# Nanobody substitutions against the ParE protein

The starting design is a 122-residue nanobody (VHH) modelled against the plasmid stabilization system protein ParE from Bacteroidales. All structures here are computed, and every change in binding is a model's prediction rather than a measurement.

Target sequence: MKIKFLIAAEEHLEDIYNSIAGTNEHAAVRLYNDFLDEIDRLRDFPLMAAVEPVLINEPQIFRGLIVKHNYKVIYYIKGDTVYIAAIWDCRQDPKTNRKKIK

Starting nanobody: EVQLQASGGGLVQAGGSLRLSCAASGSFSEIYYSAWYRQSPGKERELVAKSGRRGIIYADSVKGRFTISNDAAKNTVDLQMNSLKPEDTAVYYCNARFQSDGDPPDELDNVWGQGTQVTVSS

The two are predicted to dock like this:
């Protein structure tokens, strides 16, 4: 499978890094590494994450890959490509996270 | 299809310098994000340096010694490594996100290069 990033998802990753790096830069770098490692696994295991129940009524079939307990990589599959659509912080209000898909 | 080719690795004594280069080829308009990672035997791959739209990130262990840069004229992502230590010995991998020609403008290809070995002797 090919991996593509929507620009919004890249911006979400950078925002998460910056929010943590202000207090613990080492932890921010480690978390960034964990995101990329888990995302890379989707090349071989695109169906490894469950369908995201919060997005069940959306036109796309979104899946949520959990990273480090508190984060989800929101993605969908089209043809031979996995699209990384958003990164959610699961500690945030669900309404805020859903806005990241649009 | 976009491809990355990493080069510039080798053997160097502690305190020395190397410049790694990652050449991009294929049909693309812009590099949005570029990074260098490294992996030592028995360890997980770790970020060394990242250049993105919102700034540059360096691992703590390389700050002040390593510099990531892009050369748009050559379509390369370079890592200048100074004051090398034996602990910097690893296989170095480049990674980048491109906007490929013909793709929707909000989609970025995510591509990895092959590794290049850096060995720092004490």
């Amino acid at each position: 499978m090919k991996i593509k990033f929507l620009i919004a998802a890249e911006e979400h990753l950078e925002d998460i890094y910056n929010s943590i790096a202000g207090t613990n830069e080492h932890a921010a770098v480690r978390l960034y590494n964990d995101f990329l490692d888990e995302i890379d696994r989707l090349r071989d295991f695109p169906l490894m994450a469950a369908v995201e129940p919060v997005l069940i009524n959306e036109p796309q079939i979104f899946r949520g890959l959990i990273v480090k307990h508190n984060y989800k990589v929101i993605y969908y599959i089209k043809g031979d490509t996995v699209y990384i659509a958003a990164i959610w912080d699961c500690r945030q209000d669900p309404k805020t996270n859903r806005k990241k898909i649009k | 299809e976009v491809q990355l080719q990493a080069s510039g690795g080798g053997l160097v004594q502690a305190g020395g310098s190397l410049r790694l280069s990652c050449a991009a080829s294929g049909s693309f308009s812009e590099i949005y994000y570029s990074a260098w990672y490294r992996q030592s035997p028995g360890k997980e791959r770790e970020l060394v340096a990242k250049s993105g739209r919102r700034g540059i990130i360096y691992a703590d262990s390389v700050k002040g010694r390593f510099t990531i840069s892009n050369d748009a004229a050559k379509n390369t992502v370079d890592l200048q490594m100074n004051s090398l230590k034996p602990e910097d010995t690893a296989v170095y991998y480049c990674n980048a996100r491109f906007q490929s020609d013909g793709d929707p403008p909000d989609e970025l290809d995510n591509v990895w290069g092959q590794g290049t070995q850096v060995t720092v002797s004490s």

Numbering is sequential along each chain. The nanobody's CDR3 runs along a target strand: binder N110, L108 and D106 make backbone hydrogen bonds with target I3, F5 and I7, respectively, while binder D103, E107 and D109 form salt bridges with target K4.

The rest of the site is helical. Binder K50, R54 and R97 meet an acidic patch made of target E10, E11, E14 and D15. Binder I57 rests on target Y17, and in the framework, L47 lies against target V29 and K63 pairs with target E25.

Each variant is built on and compared with the reference, the best design up to that point.

## R53->T, E107->Y and D109->W

The R53->T, E107->Y and D109->W changes seem to hurt predicted binding badly. In the reference, binder R53 only grazes target E14, whereas E107 and D109 both pair with target K4, and E107 also leans on target Y83. The variant cannot be placed reliably, so its contacts are unknown. Replacing acids with bulky aromatics beside a lysine is a plausible cause, though the substitutions are not separated.

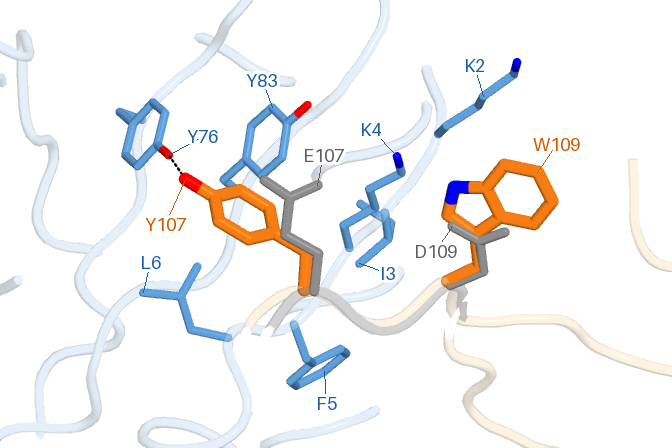
Binder E107->Y and D109->W near target K4, F5 and Y83, with old side chains gray, new ones orange and target residues blue. Each close-up shows one of several predicted models, with close polar atoms joined by dashes; the description keeps to bonds found in a majority of the models.

## R54->F, L108->R and D109->N

The thing to know about R54->F, L108->R and D109->N is that together they greatly weaken the predicted interaction. Again no dependable pose emerges. Binder R54 gives up a charge that paired with the acidic patch, and D109 one that paired with target K4. At 108, a charged side chain replaces a leucine that lay against hydrophobic target F5 and I7. Any of these could contribute.

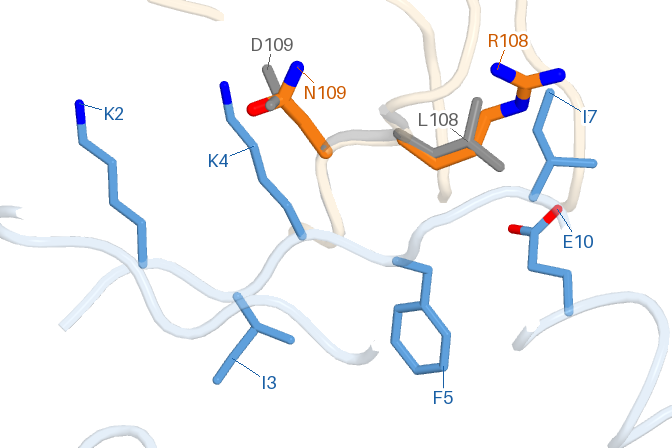
Binder L108->R and D109->N near target K4, F5 and I7.

## D103->S and N110->L

What happens to predicted binding with D103->S and N110->L is that it goes down. Binder S103 hardly reaches target K4, so that salt bridge is gone. L110 keeps the asparagine's backbone bond to target I3 and its packing on I3 and F5, but binder L108 loses contact with F5. A looser hold on the strand may explain the drop, without showing which substitution is responsible.

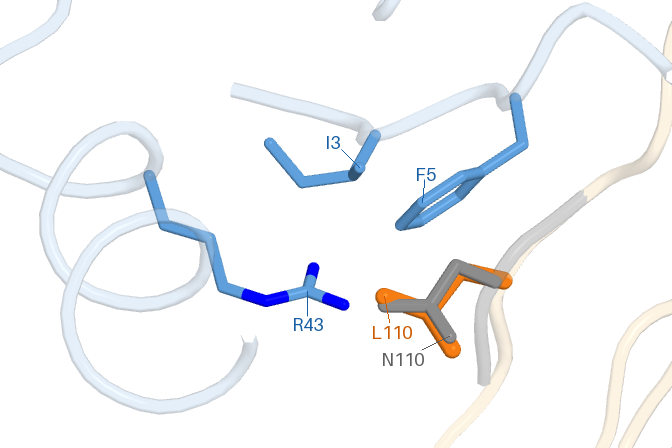
Binder N110->L near target I3, F5 and R43.

## R53->L, R54->G and D103->S

Should R53->L, R54->G and D103->S be adopted, the target is expected to be held about equally tightly. Binder G54 trades the arginine's salt bridges for a backbone hydrogen bond to target E14, and L53 settles against target E11. S103 again gives up the bridge to target K4. Either these charge pairs matter little or the new contacts offset their loss. The starting design remains the reference.

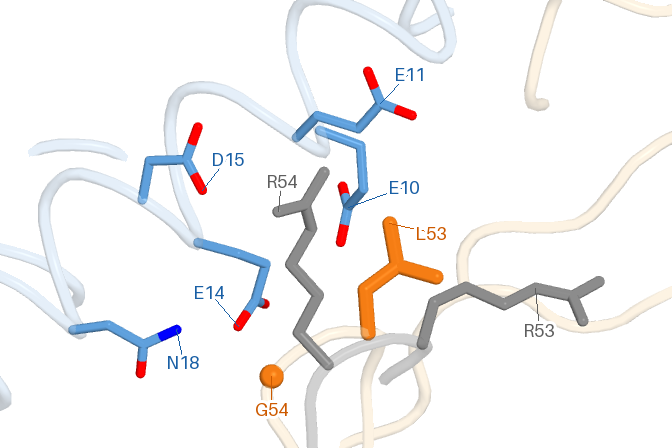
Binder R53->L and R54->G near target E11, E14 and D15.

## D101->E

What the D101->E variant does to predicted binding is essentially nothing. This CDR3 position has no stable target contact with either acid, and the extra methylene preserves the charge. The substitution is not kept.

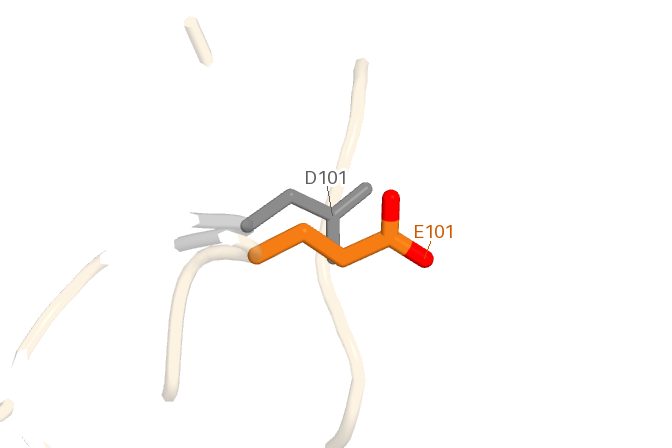
Binder D101->E, with no target residue close enough to draw.

## I57->G

The I57->G variant, set against the reference, is a stronger predicted binder. The CDR2 isoleucine lay against target Y17, while glycine only brushes Y17 and E25. Binder K50 now packs against Y17, R97 gains a hydrogen bond to target Y32, and E107 packs against target K4, although R54 loses its bridge to target E14. Removing the branched side chain may let neighbouring residues seat better on the helices. This variant becomes the reference.

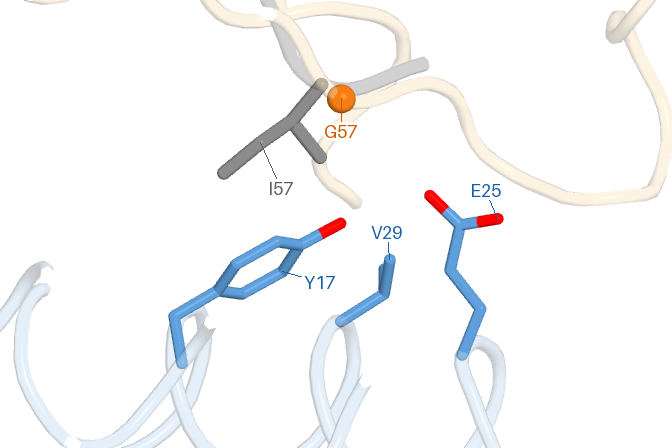
Binder I57->G near target Y17, E25 and V29.

## R54->T

The R54->T change seems to do little to predicted binding. Binder R54 had salt bridges with target E11 and D15 and a backbone hydrogen bond to target N18. Threonine instead hydrogen-bonds to E14 and N18. A small polar residue apparently serves as well here, perhaps because exposed salt bridges gain little over contact with water. The reference is unchanged.

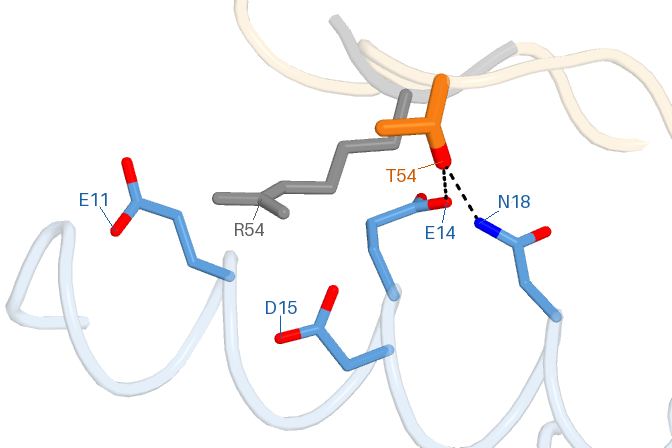
Binder R54->T near target E11, E14, D15 and N18.

## S29->R and R54->T

The thing to know about S29->R with R54->T is that the pair leaves the predicted interaction about where it was. Binder T54 again bonds to target E14 and N18, and position 29 in CDR1 has no lasting contact as serine or arginine. Neither substitution is carried forward from this variant.

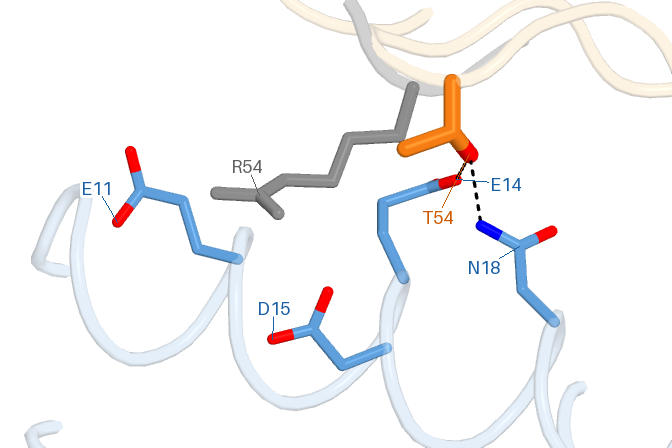
Binder R54->T near target E11, E14, D15 and N18.

## R97->V and D106->M

With R97->V and D106->M, predicted binding goes down sharply, and the model finds no trustworthy pose. Binder R97 links both parts of the site, lying against target F5, pairing with E10 and hydrogen-bonding to target Y32. Valine has neither the reach nor the charge for this. Binder D106 bonds to target I7 through its backbone, which methionine could retain, so R97->V is the likelier cause, though it is not tested alone.

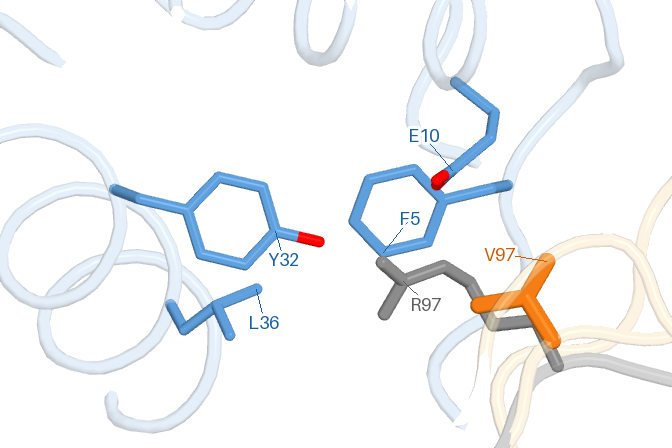
Binder R97->V near target F5, E10, Y32 and L36.

## R54->T, D109->E and N110->M

Should R54->T, D109->E and N110->M be adopted, the target is predicted to be held more tightly. Binder M110 keeps the strand contacts with target I3 and F5 and adds a backbone hydrogen bond to target R43. E109 packs against target K4 in place of the aspartate's salt bridge, and T54 bonds to target E14 and N18. In the framework, Y37 now meets target L36 and W112 meets target D40, while binder Y33 lets go of target Y32.

Since R54->T alone made little difference, the gain probably involves the CDR3 pair. Flexible methionine may suit the hydrophobic side of the strand, but its effect is not isolated. All three substitutions enter the reference.

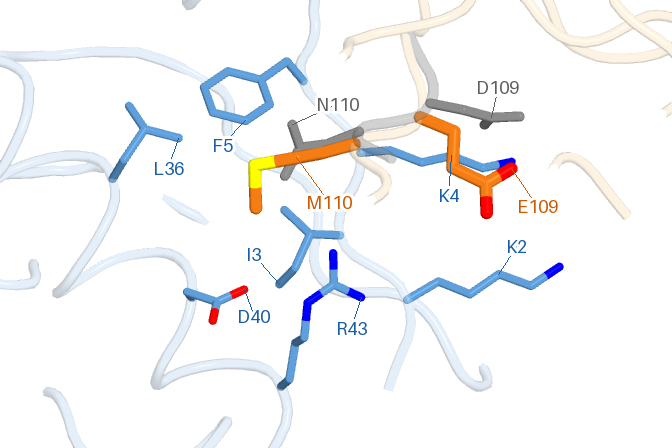
Binder D109->E and N110->M near target I3, K4, F5, D40 and R43.

## F28->V and D101->E

What the F28->V and D101->E variant does to predicted binding is improve it. Neither position holds a steady contact before or after. Elsewhere, binder Y58 and T54 gain backbone hydrogen bonds to target E25 and E14, respectively, and Y37 packs against target N33, while L47 loses its backbone bond to that residue.

D101->E was neutral on an earlier reference, which hints at an indirect effect of the smaller residue at 28 on CDR1, but the contacts do not establish a cause. Both substitutions are carried forward.

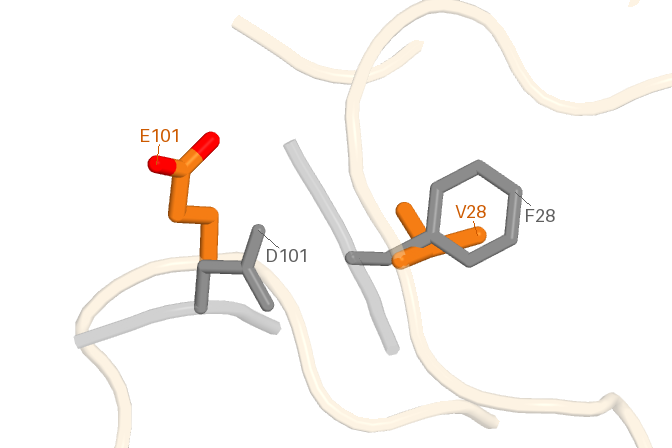
Binder F28->V and D101->E, with no target residue close enough to draw.

## S29->R

The S29->R variant, set against the reference, is a weaker predicted binder. Binder position 29 still makes no steady contact, though Y58 loses its bond to target E25. The same substitution was tolerated alongside R54->T earlier, so its effect appears to depend on the background.

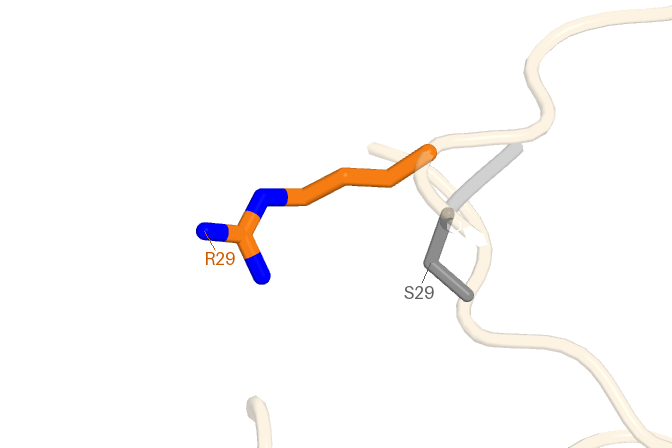
Binder S29->R, with no target residue close enough to draw.

## Y33->N, G57->K and D106->A

The Y33->N, G57->K and D106->A changes seem to hurt predicted binding severely. Binder Y33 lay across target E10 and E14, and the shorter asparagine reaches only E10, with a hydrogen bond. K57 finds no stable partner, while A106 preserves the backbone bond to target I7. Binder Y37 comes off target L36, and L47 off target Y32 and N33. This suggests poorer seating on the helices, possibly from losing the ring at 33 or restoring bulk at 57.

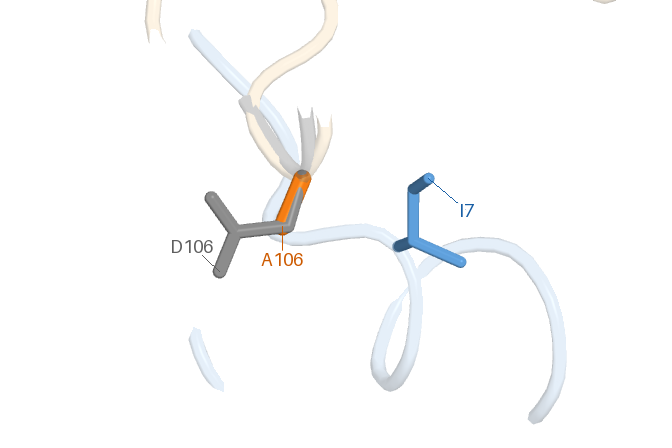
Binder D106->A beside target I7.

## Y32->K and Q99->L

The thing to know about Y32->K and Q99->L is that together they weaken the predicted interaction. Neither binder position touches the target consistently in either design. Binder R53 gains a bridge to target E11 and Y33 a hydrogen bond to target E14, but D60 approaches the like-charged target E25, and L47 and Y58 lose contacts. Any effect appears indirect.

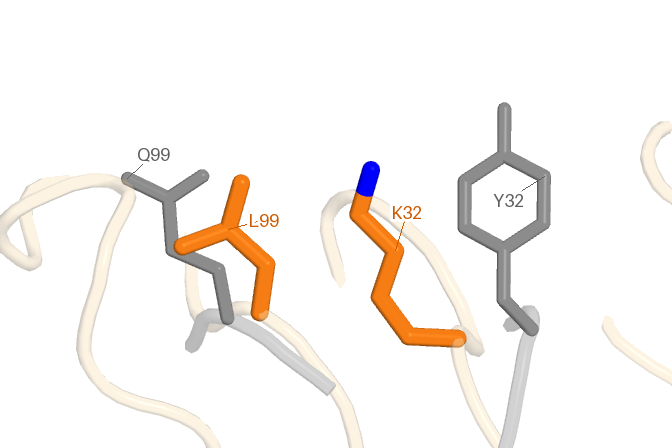
Binder Y32->K and Q99->L, with no target residue close enough to draw.

## Q99->L

What happens to predicted binding with Q99->L alone is that it goes down, so this substitution could account for the previous result. Binder 99 stays out of contact, but E109 leaves target K4 and Y58 loses its bond to target E25. Glutamine may help maintain the shape of CDR3, though the contacts do not show how.

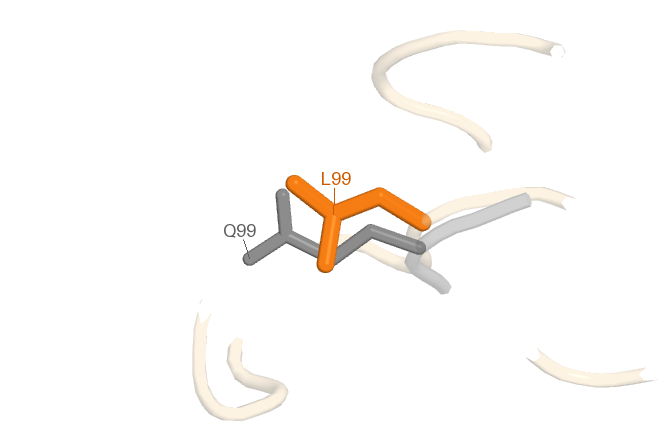
Binder Q99->L, with no target residue close enough to draw.

## L108->V and E109->R

Should L108->V and E109->R be adopted, the target is expected to be held far more weakly. Binder V108 keeps the backbone bond to target F5, but packs against F5 and E10 instead of I7. R109 still lies against target K4, now putting positive charge beside positive charge. Repulsion is a reasonable explanation, although the shorter, branched residue at 108 may contribute.

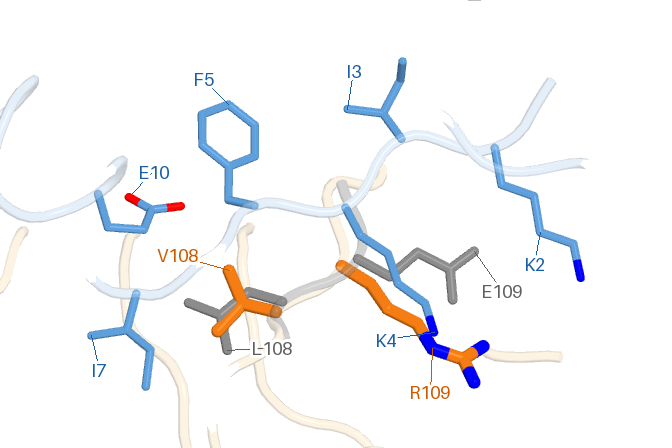
Binder L108->V and E109->R near target K4, F5, I7 and E10.

## F98->A and S100->L

What the F98->A and S100->L variant does to predicted binding is essentially nothing. Neither CDR3 position has a steady target contact before or after. Binder Y33 and R53 gain polar contacts with target E14 and E11, respectively. Y58 loses its bond to target E25 here too, so that loss alone does not explain the earlier declines. The reference stays.

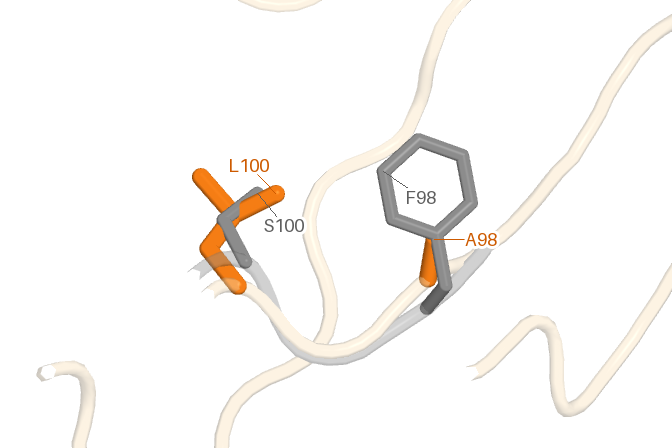
Binder F98->A and S100->L, with no target residue close enough to draw.

## The resulting design

The best design carries F28->V, R54->T, I57->G, D101->E, D109->E and N110->M. Its predicted binding is far better than that of the starting design, and its interface is modelled with confidence.

Final nanobody: EVQLQASGGGLVQAGGSLRLSCAASGSVSEIYYSAWYRQSPGKERELVAKSGRTGIGYADSVKGRFTISNDAAKNTVDLQMNSLKPEDTAVYYCNARFQSEGDPPDELEMVWGQGTQVTVSS

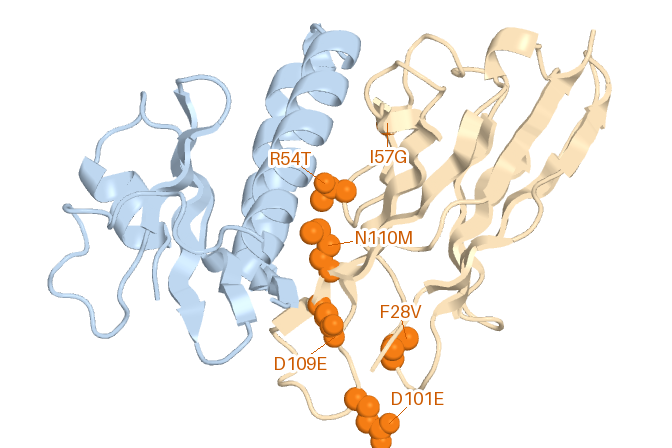
The whole final complex, with the target pale blue, the binder pale orange and side chains that differ from the start as orange spheres.

## What this target wants from a binder

The predictions favor a CDR3 whose backbone at 106, 108 and 110 pairs with target I7, F5 and I3. The best design has leucine at 108 and methionine at 110 against these hydrophobic residues, and acids at 103, 107 and 109 around target K4. Variants that put aromatics at 107 and 109, or arginine at 108 or 109, fare much worse, always in combination with other substitutions.

On the helices, the predictions favor keeping binder R97 between target F5, E10 and Y32, and binder Y33 over target E10 and E14. Glycine is preferred to isoleucine at 57, where binder K50 takes over the packing on target Y17. Position 54 needs no positive charge, since a small hydrogen-bonding residue does as well. Framework Y37, L47 and W112 supply packing along the helix from target V29 to D40, though none is varied here.

Positions away from the interface also call for care: in the final background, the predictions favor keeping binder S29 and Q99 over arginine and leucine, respectively.